How does a small helical protein hold on to a surface built mostly of loops? The site on ZYRO0G01672p, a protein from the Saccharomycetaceae, mixes flexible charged side chains, small polar groups and a pair of aromatic rings. Water already suits much of that chemistry, so a binder has to offer something in exchange for displacing it.

The target sequence was: MGSSHHHHHHSSGAIIPPWIHVPDHSRFFVIKSSSLEHVKKSFYNGIWSSTFYGNKRLSEAYESLPQGAKIYLLFSVNASGRFCGVAEMSSNLREDLDTSIWGDNSRYRHAFKVRWIVVRDVHNRSLKQFLIPANDMKPVTNSRDTQEIPATISKSILKLFKYEQSEVQSFLDDDYS

We started from this 63-residue minibinder: MTKEELYAAFKASGHANPLEYFEAYVDGLYKSGMDEELAAAFEDDLQDALNEYYDDLDDDDDD

Backbone model:
Amino acid sequence: MGSSHHHHHHSSGAIIPPWIHVPDHSRFFVIKSSSLEHVKKSFYNGIWSSTFYGNKRLSEAYESLPQGAKIYLLFSVNASGRFCGVAEMSSNLREDLDTSIWGDNSRYRHAFKVRWIVVRDVHNRSLKQFLIPANDMKPVTNSRDTQEIPATISKSILKLFKYEQSEVQSFLDDDYS
Amino acid sequence: MTKEELYAAFKASGHANPLEYFEAYVDGLYKSGMDEELAAAFEDDLQDALNEYYDDLDDDDDD
């Protein structure tokens, strides 16, 4: 029981790790995207990019990390009513990553590597109790892109990604909508 | 931009929903050759308006 071989045979398309261990002093940010397709491309290509100011905020956080700490990104697509996964920011901002995956344009010039940890939906209804002091005590579901989430709240949210018992969909499902 | 201004611009644009309008508008800023920092400031303003628009819909649904 608990073998990694079981994760890919008969379950939904979700990636749900058996353990989520968060190093001390890790930081957590909301990522908002207007496009599910961009998030899928992030999963398959291992990169992400926010706006200019969002990237600056994340880069400064990355540069400030104590040894061993990580940055986790909690993804939600605008208007979807849900969060859809969690990734680690695994590099600082850089110019040499292939941002053409998001289109033939100059909009995405800088990006950073990500390591996707879990891919599954958590509905906003399950998240509205988590209030963000730095955002006037609004729910985490009302966050702007790159809103930082306090670590204690974030750890509770991560449990919903791991332990919520209902069968769930993810953007990896063939009939996902 | 305010949520009302975003909605009015969306309605005038002919797009199916505000998300499509937002993406088309932002893409146009970058394709026009606008300075990256200036384009990002507009993009952040539109993102704020978009968030406020959908937040109001969620509040109505809760009632």

Every structure and effect I describe came from a prediction model, and real binding may differ. At the outset, the model could not place the binder with confidence.

## Round 1: K31P and E52D

We began with the binder's Lys31, in helix 2, and Glu52, in helix 3, neither of which had assignable contacts. The pair ranked worse and was dropped. The placement stayed uncertain, so contacts offered no explanation, although proline often disrupts helices.

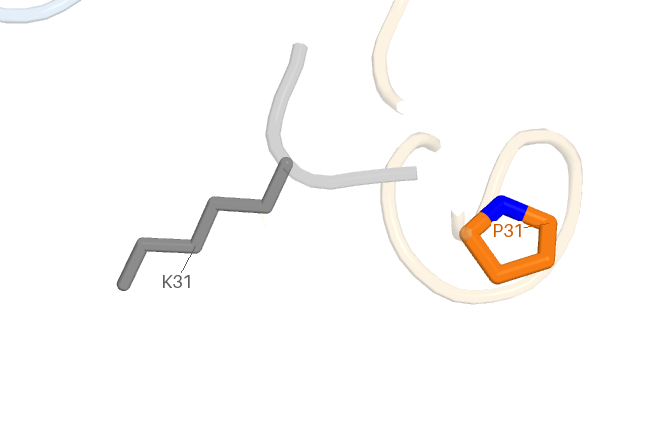
K31P, with the old binder laid onto the new pose and no target residue near enough to draw; close-ups show old side chains in gray, new ones in orange and target residues in blue. Only one of the repeated predictions is pictured each time, with dashes for its possible hydrogen bonds; the text follows the consensus of the predictions, so the two can differ.

## Round 2: N51L and D62N

Next came Asn51 and Asp62 in helix 3, again without known partners. Predicted binding was essentially unchanged, and we kept the starting design. Leu51 rested against the target's Arg144, while Asn62 found no lasting contact.

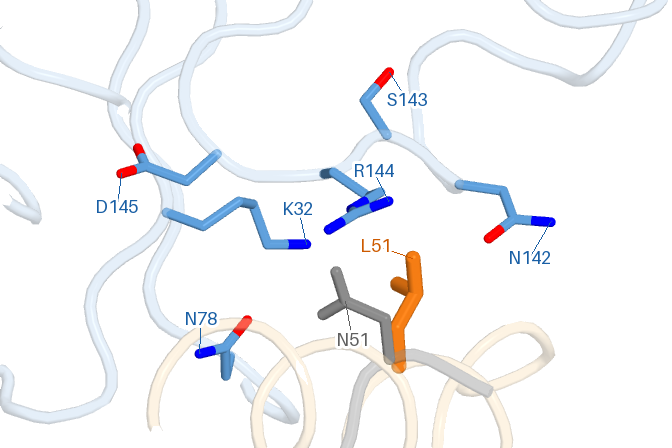
N51L beside target Lys32, Asn78 and Asn142 through Asp145.

## Round 3: A40S

This mutation added a hydroxyl to Ala40, in helix 3 of the still unplaced binder. Predicted binding improved, and the variant became the current lead. Ser40 hydrogen-bonded to the target's Thr51 and to the backbone of Phe52 and Tyr53, while nestling against both residues. Serine was probably small enough to fit there, and its directional bonds may have fixed the binder's position.

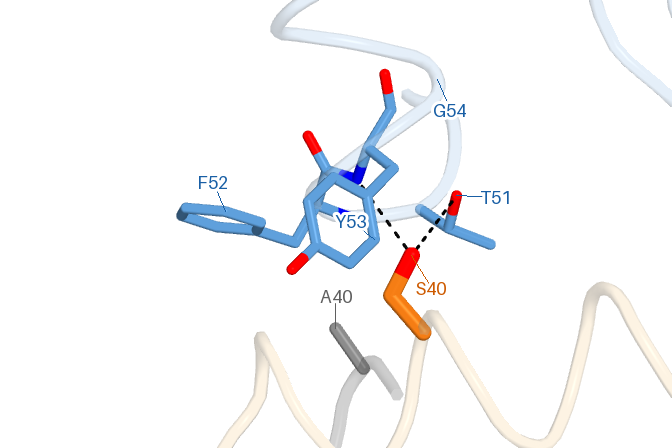
A40S with target Thr51, Phe52, Tyr53 and Gly54.

## Round 4: E23L and D44N

In the current lead, Glu23 of helix 2 lay against target Ser34, and Asp44 against target Arg144. Replacing both was predicted to diminish binding. Leu23 still met Ser34, but Asn44 only grazed the target's Thr51, Tyr53 and Arg144, and binder Asp45 lost its salt bridge to Arg144. Removing negative charge near arginine may have hurt, though the two mutations could not be separated.

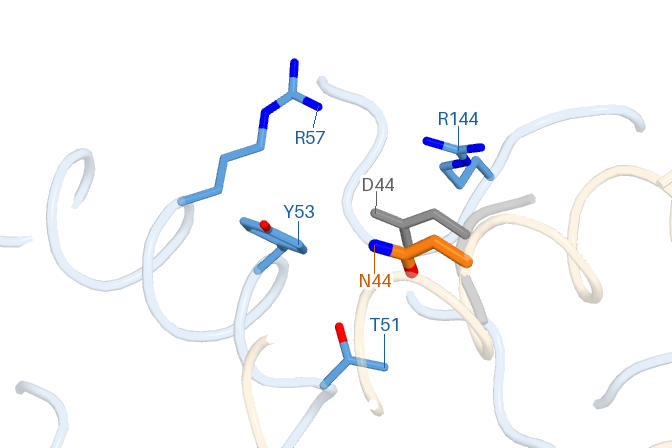
D44N among target Thr51, Tyr53, Arg57 and Arg144.

## Round 5: L50N

Leu50, in helix 3, sat against the target's Asn78. With asparagine there, predicted binding was greatly reduced, and the model lost confidence in the placement. Leucine favors helices and buries well, so it may have supported the binder's fold as well as that contact.

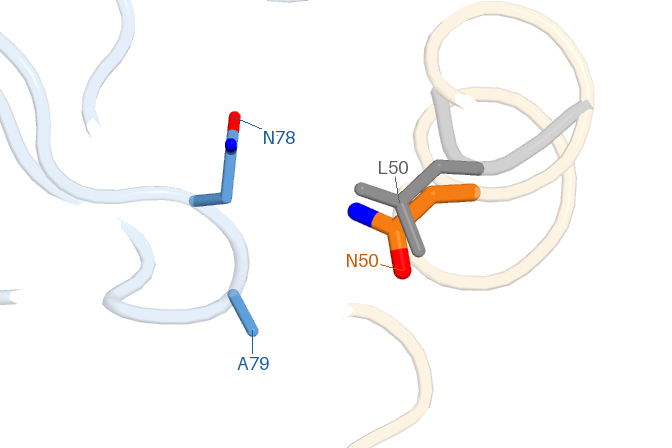
L50N near target Asn78 and Ala79.

## Round 6: E52D

Here we shortened Glu52, which just brushed target Asn142, by one methylene. The variant was predicted to bind more tightly and became the current lead. Asp52 hydrogen-bonded to Asn142, perhaps because the shorter side chain positioned its carboxylate better. The gain came even though binder Asp45 lost its salt bridge to target Arg144 and Asp48 stopped packing there. In round 1, this mutation had come with a proline and without Ser40.

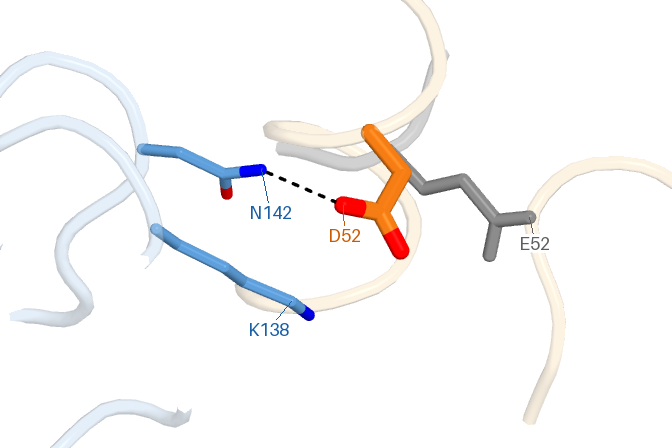
E52D with target Lys138 and Asn142.

## Round 7: E37M and D48S

Two acids in helix 3 changed together. Glu37 lay against the target's Phe52 and Tyr53, hydrogen-bonding to the latter, and Asp48 formed a salt bridge with target Arg144. The result ranked far worse, with no reliable placement. Polar interactions at two separate patches had been removed, and either loss could have been responsible.

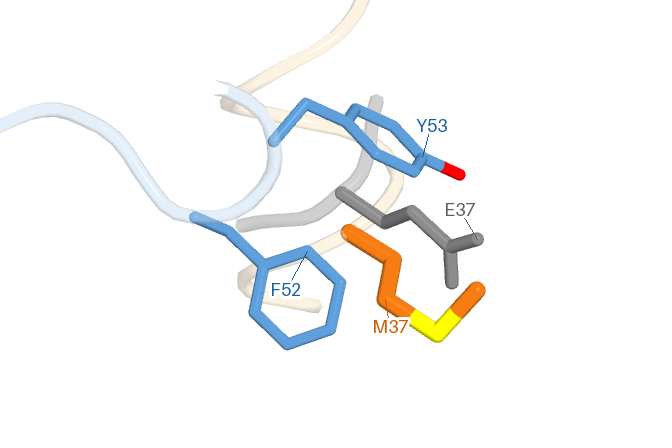
E37M beside target Phe52 and Tyr53.

## Round 8: E37W

Now Glu37 alone was replaced, setting tryptophan beside the same two target rings. This was predicted to be very harmful, and the binder again had no dependable position. Aromatic partners can look inviting, but the indole may simply have been too large for the space.

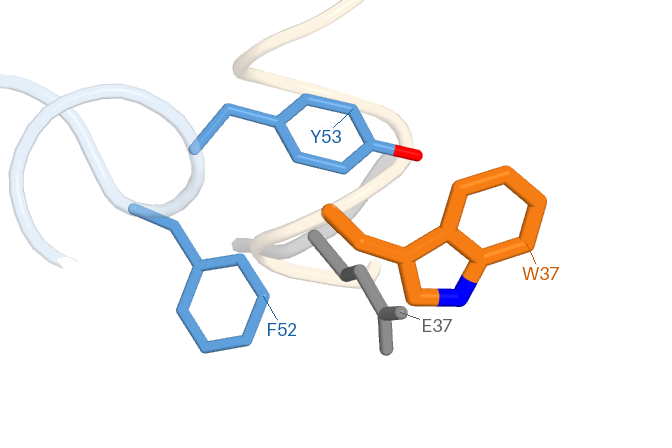
E37W beside target Phe52 and Tyr53.

## Round 9: L19V and F22K

In helix 2, Leu19 made glancing contact with target Asn78 and Ala79, and Phe22 with target Ser34 and Asn78. Together, the mutations were predicted to boost binding, and both entered the current lead. Val19 settled against Ser34 and Asn78, while Lys22 hydrogen-bonded to Ser34 despite the like charge of target Arg107 nearby.

Elsewhere, binder Val26 gained contact with Arg107, and Asn51 bonded to target Lys32. Binder Glu37 lost its bond to Tyr53, and Gln47 its packing on Arg144. Helix 2 may have seated more closely, but neither mutation could claim the credit alone.

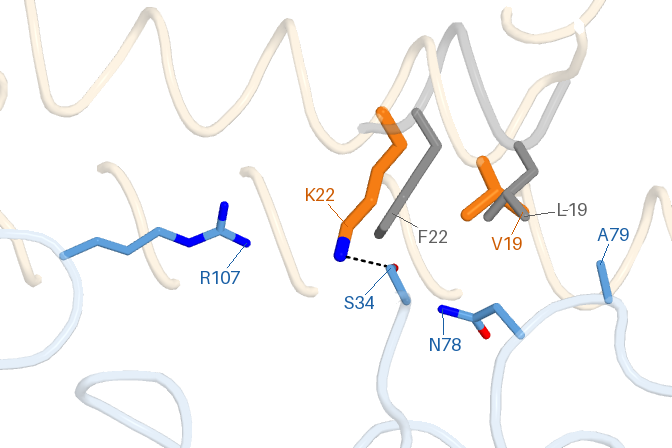
L19V and F22K with target Ser34, Asn78, Ala79 and Arg107.

## Round 10: Y30L and E36W

Tyr30, in helix 2, leaned on target Arg107, and Glu36, in helix 3, on target Phe52. Changing both sharply reduced predicted binding and left the placement unresolved. Tyrosine rings pair well with arginine, so losing one could have mattered, as could crowding by Trp36.

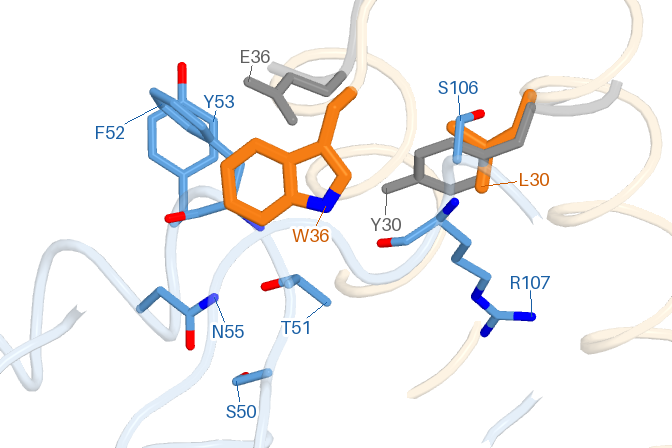
E36W and Y30L, laid onto the earlier design's pose, with target Ser50 through Tyr53, Asn55, Ser106 and Arg107.

## Round 11: V19L and D52E

We then reversed two earlier mutations, at Val19, which touched target Ser34 and Asn78, and Asp52, which bonded to target Asn142. The variant was predicted to bind more weakly. Leu19 kept both partners, but Glu52 scarcely reached Asn142, and binder Val26 left target Arg107. This agreed with round 6, without isolating the effect of position 19.

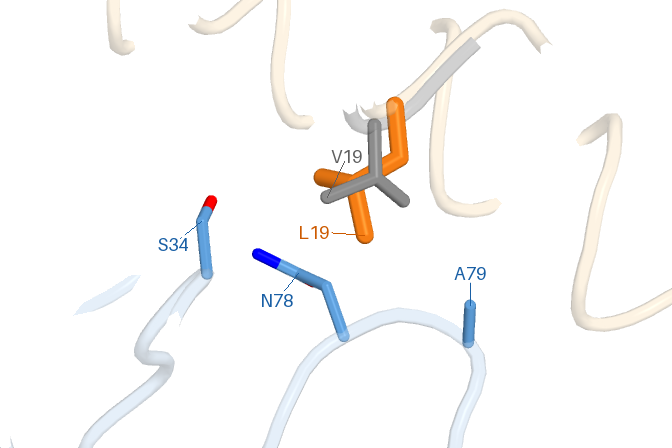
V19L near target Ser34, Asn78 and Ala79.

## Round 12: D27E and D55Y

Asp27, in helix 2, formed a salt bridge with target Arg107, while Asp55, in helix 3, lightly touched target Lys128 and Asn142. The double mutant ranked worse. Glu27 kept the bridge and bonded to target Asn105, Tyr55 packed against target Pro139 and Asn142, and Glu37 regained its bond to Tyr53. Binder Asn51, however, lost its bond to target Lys32. The contacts did not clearly explain the decline.

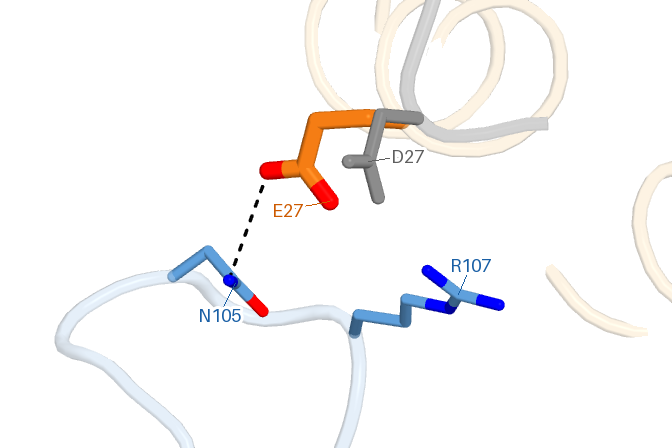
D27E with target Asn105 and Arg107.

## Round 13: F10W

Phe10, in helix 1, had no persistent contact with the target. Enlarging it was predicted to be harmless, but we did not keep the change. Trp10 also stayed clear of the interface, which probably explained the indifference.

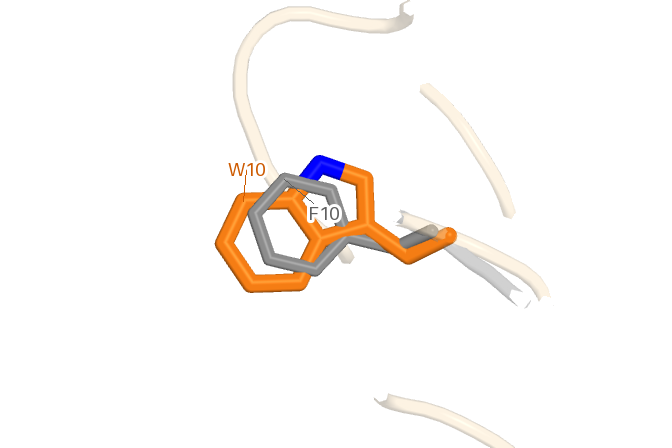
F10W, with no target residue close enough to draw.

## Round 14: E37A and D58M

Glu37 still rested on target Phe52 and Tyr53, and Asp58, late in helix 3, skimmed target Asn124 and Lys128. Predicted binding was about the same, so the current lead stood. Ala37 retained both aromatic contacts, Met58 met target Gly81, and the bond from binder Asn51 to Lys32 disappeared. Unless the mutations offset each other, position 37 seemed able, in this design, to do without a carboxylate.

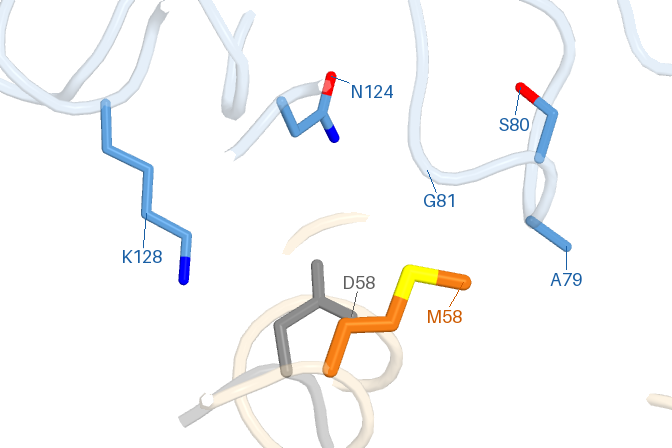
D58M with target Ala79, Ser80, Gly81, Asn124 and Lys128.

## Round 15: D45Y

In the current lead, Asp45 of helix 3 was once more paired with target Arg144. Tyrosine here was predicted to diminish binding. It made no stable target contact, and binder Asn51 lost its bond to Lys32. The ring apparently could not substitute for the salt bridge.

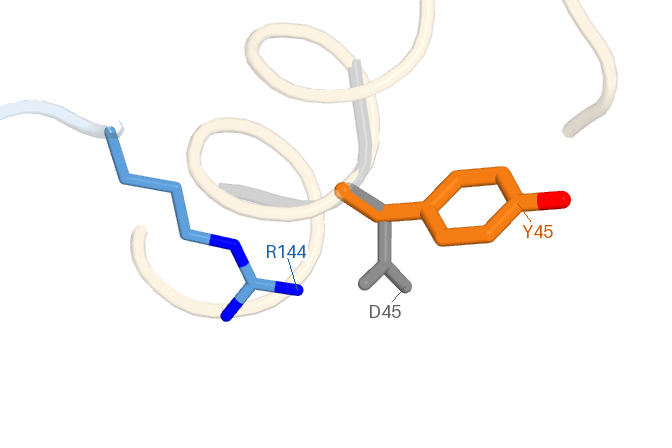
D45Y and target Arg144.

## Round 16: D45K

The same partner of Arg144 was next given the opposite charge. This variant also ranked worse. Lys45 found no steady partner, and binder Asn51 again let go of Lys32, although Glu37 recovered its bond to Tyr53. Since both neutral and positive replacements fell short, the missing carboxylate was the simplest explanation.

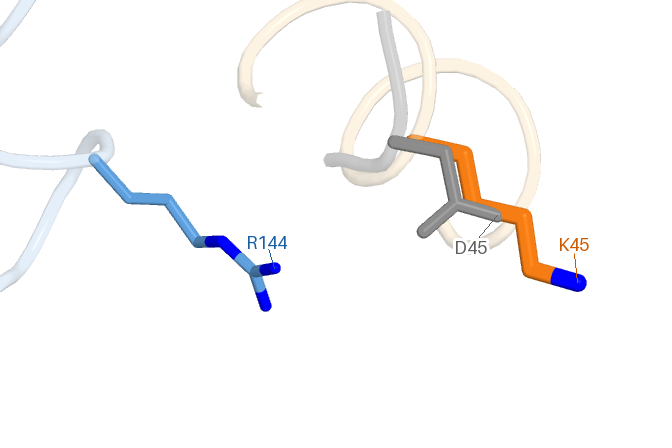
D45K and target Arg144.

## Round 17: N51W

Asn51, in helix 3, hydrogen-bonded to the target's Lys32, Asn142 and Ser143 backbone, and also packed against Asn142. Tryptophan was predicted to bind far more weakly. Trp51 lay against Asn142 and Arg144, and the whole binder shifted. Its Val19 left Ser34 and Asn78, and Lys22 lost its bond to Ser34. New contacts from binder Tyr30, Glu37 and Tyr54 did not compensate.

The bulky ring probably displaced the binder while erasing a polar network. Leucine had been tolerated in round 2, but that design had no settled position to lose.

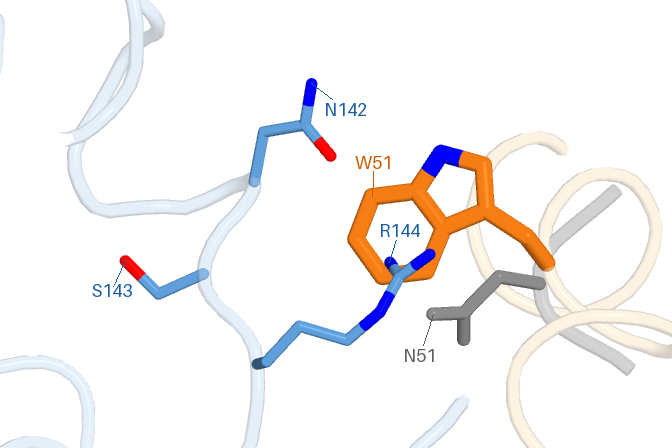
N51W with target Asn142, Ser143 and Arg144, the old binder laid onto the new pose.

## Round 18: A41D and L46F

In helix 3, Ala41 only grazed target Tyr53, and Leu46 had no regular target partner. The pair was predicted to be helpful and was carried forward. Asp41 packed against Tyr53, and binder Gln47 returned to target Arg144. Phe46 remained off the interface. It may have acted through the binder's own packing, but the two contributions stayed entangled.

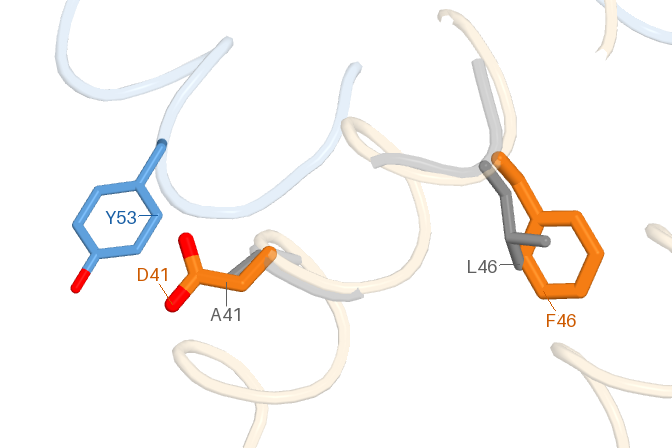
A41D and L46F with target Tyr53.

## Round 19: E23D and Y30H

Glu23 packed against and hydrogen-bonded to target Ser34, and formed a salt bridge with target Arg107, on which Tyr30 also rested. Predicted binding was reduced. Asp23 kept the hydrogen bond but lost the bridge and the packing. His30 still touched Arg107, whereas binder Val26 and Asp27 lost their hold on it. One or both smaller side chains probably loosened the cluster around that arginine.

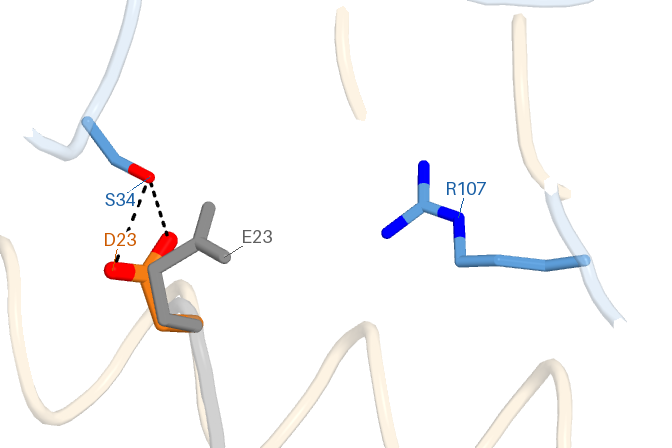
E23D with target Ser34 and Arg107.

## What this target wants

The best design came from round 18 and carried L19V, F22K, A40S, A41D, L46F and E52D. It ranked far better than the start, with a confidently predicted interface.

Its sequence was: MTKEELYAAFKASGHANPVEYKEAYVDGLYKSGMDEELASDFEDDFQDALNDYYDDLDDDDDD

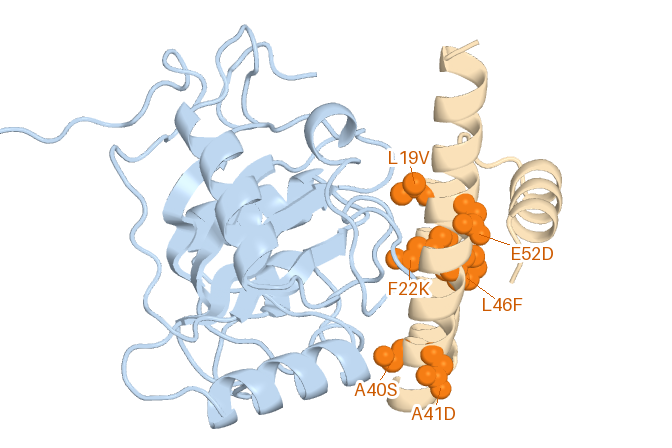
The final complex, with the target in pale blue, the binder in pale orange and side chains that differ from the start as orange spheres.

The predictions favored acids around the target's arginines. Binder Glu23, Asp27 and Glu43 formed salt bridges with Arg107, with Val26 and Tyr30 packed alongside. Asp45 and Asp48 paired with target Arg144, supported by packing from Asp44 and Gln47. Further bridges joined binder Glu36 to Arg109 and binder Asp58 to Lys128, although the latter position seemed replaceable.

They also favored compact polar side chains at close approaches: binder Ser40 against target Thr51, Phe52 and Tyr53, and binder Asn51 among target Lys32, Asn142 and Ser143. Aspartate was preferred to glutamate at position 52, though in the final model Asp55 made the bond to Asn142 in its place. Val19 with Lys22 suited target Ser34, and Asp41 with Phe46 was likewise supported only as a pair.

Finally, the predictions argued against tryptophan at binder positions 37 and 51, asparagine in place of Leu50, and giving up the acid at 45. On this surface they favored matched charges and well-placed hydrogen bonds over added bulk at the interface.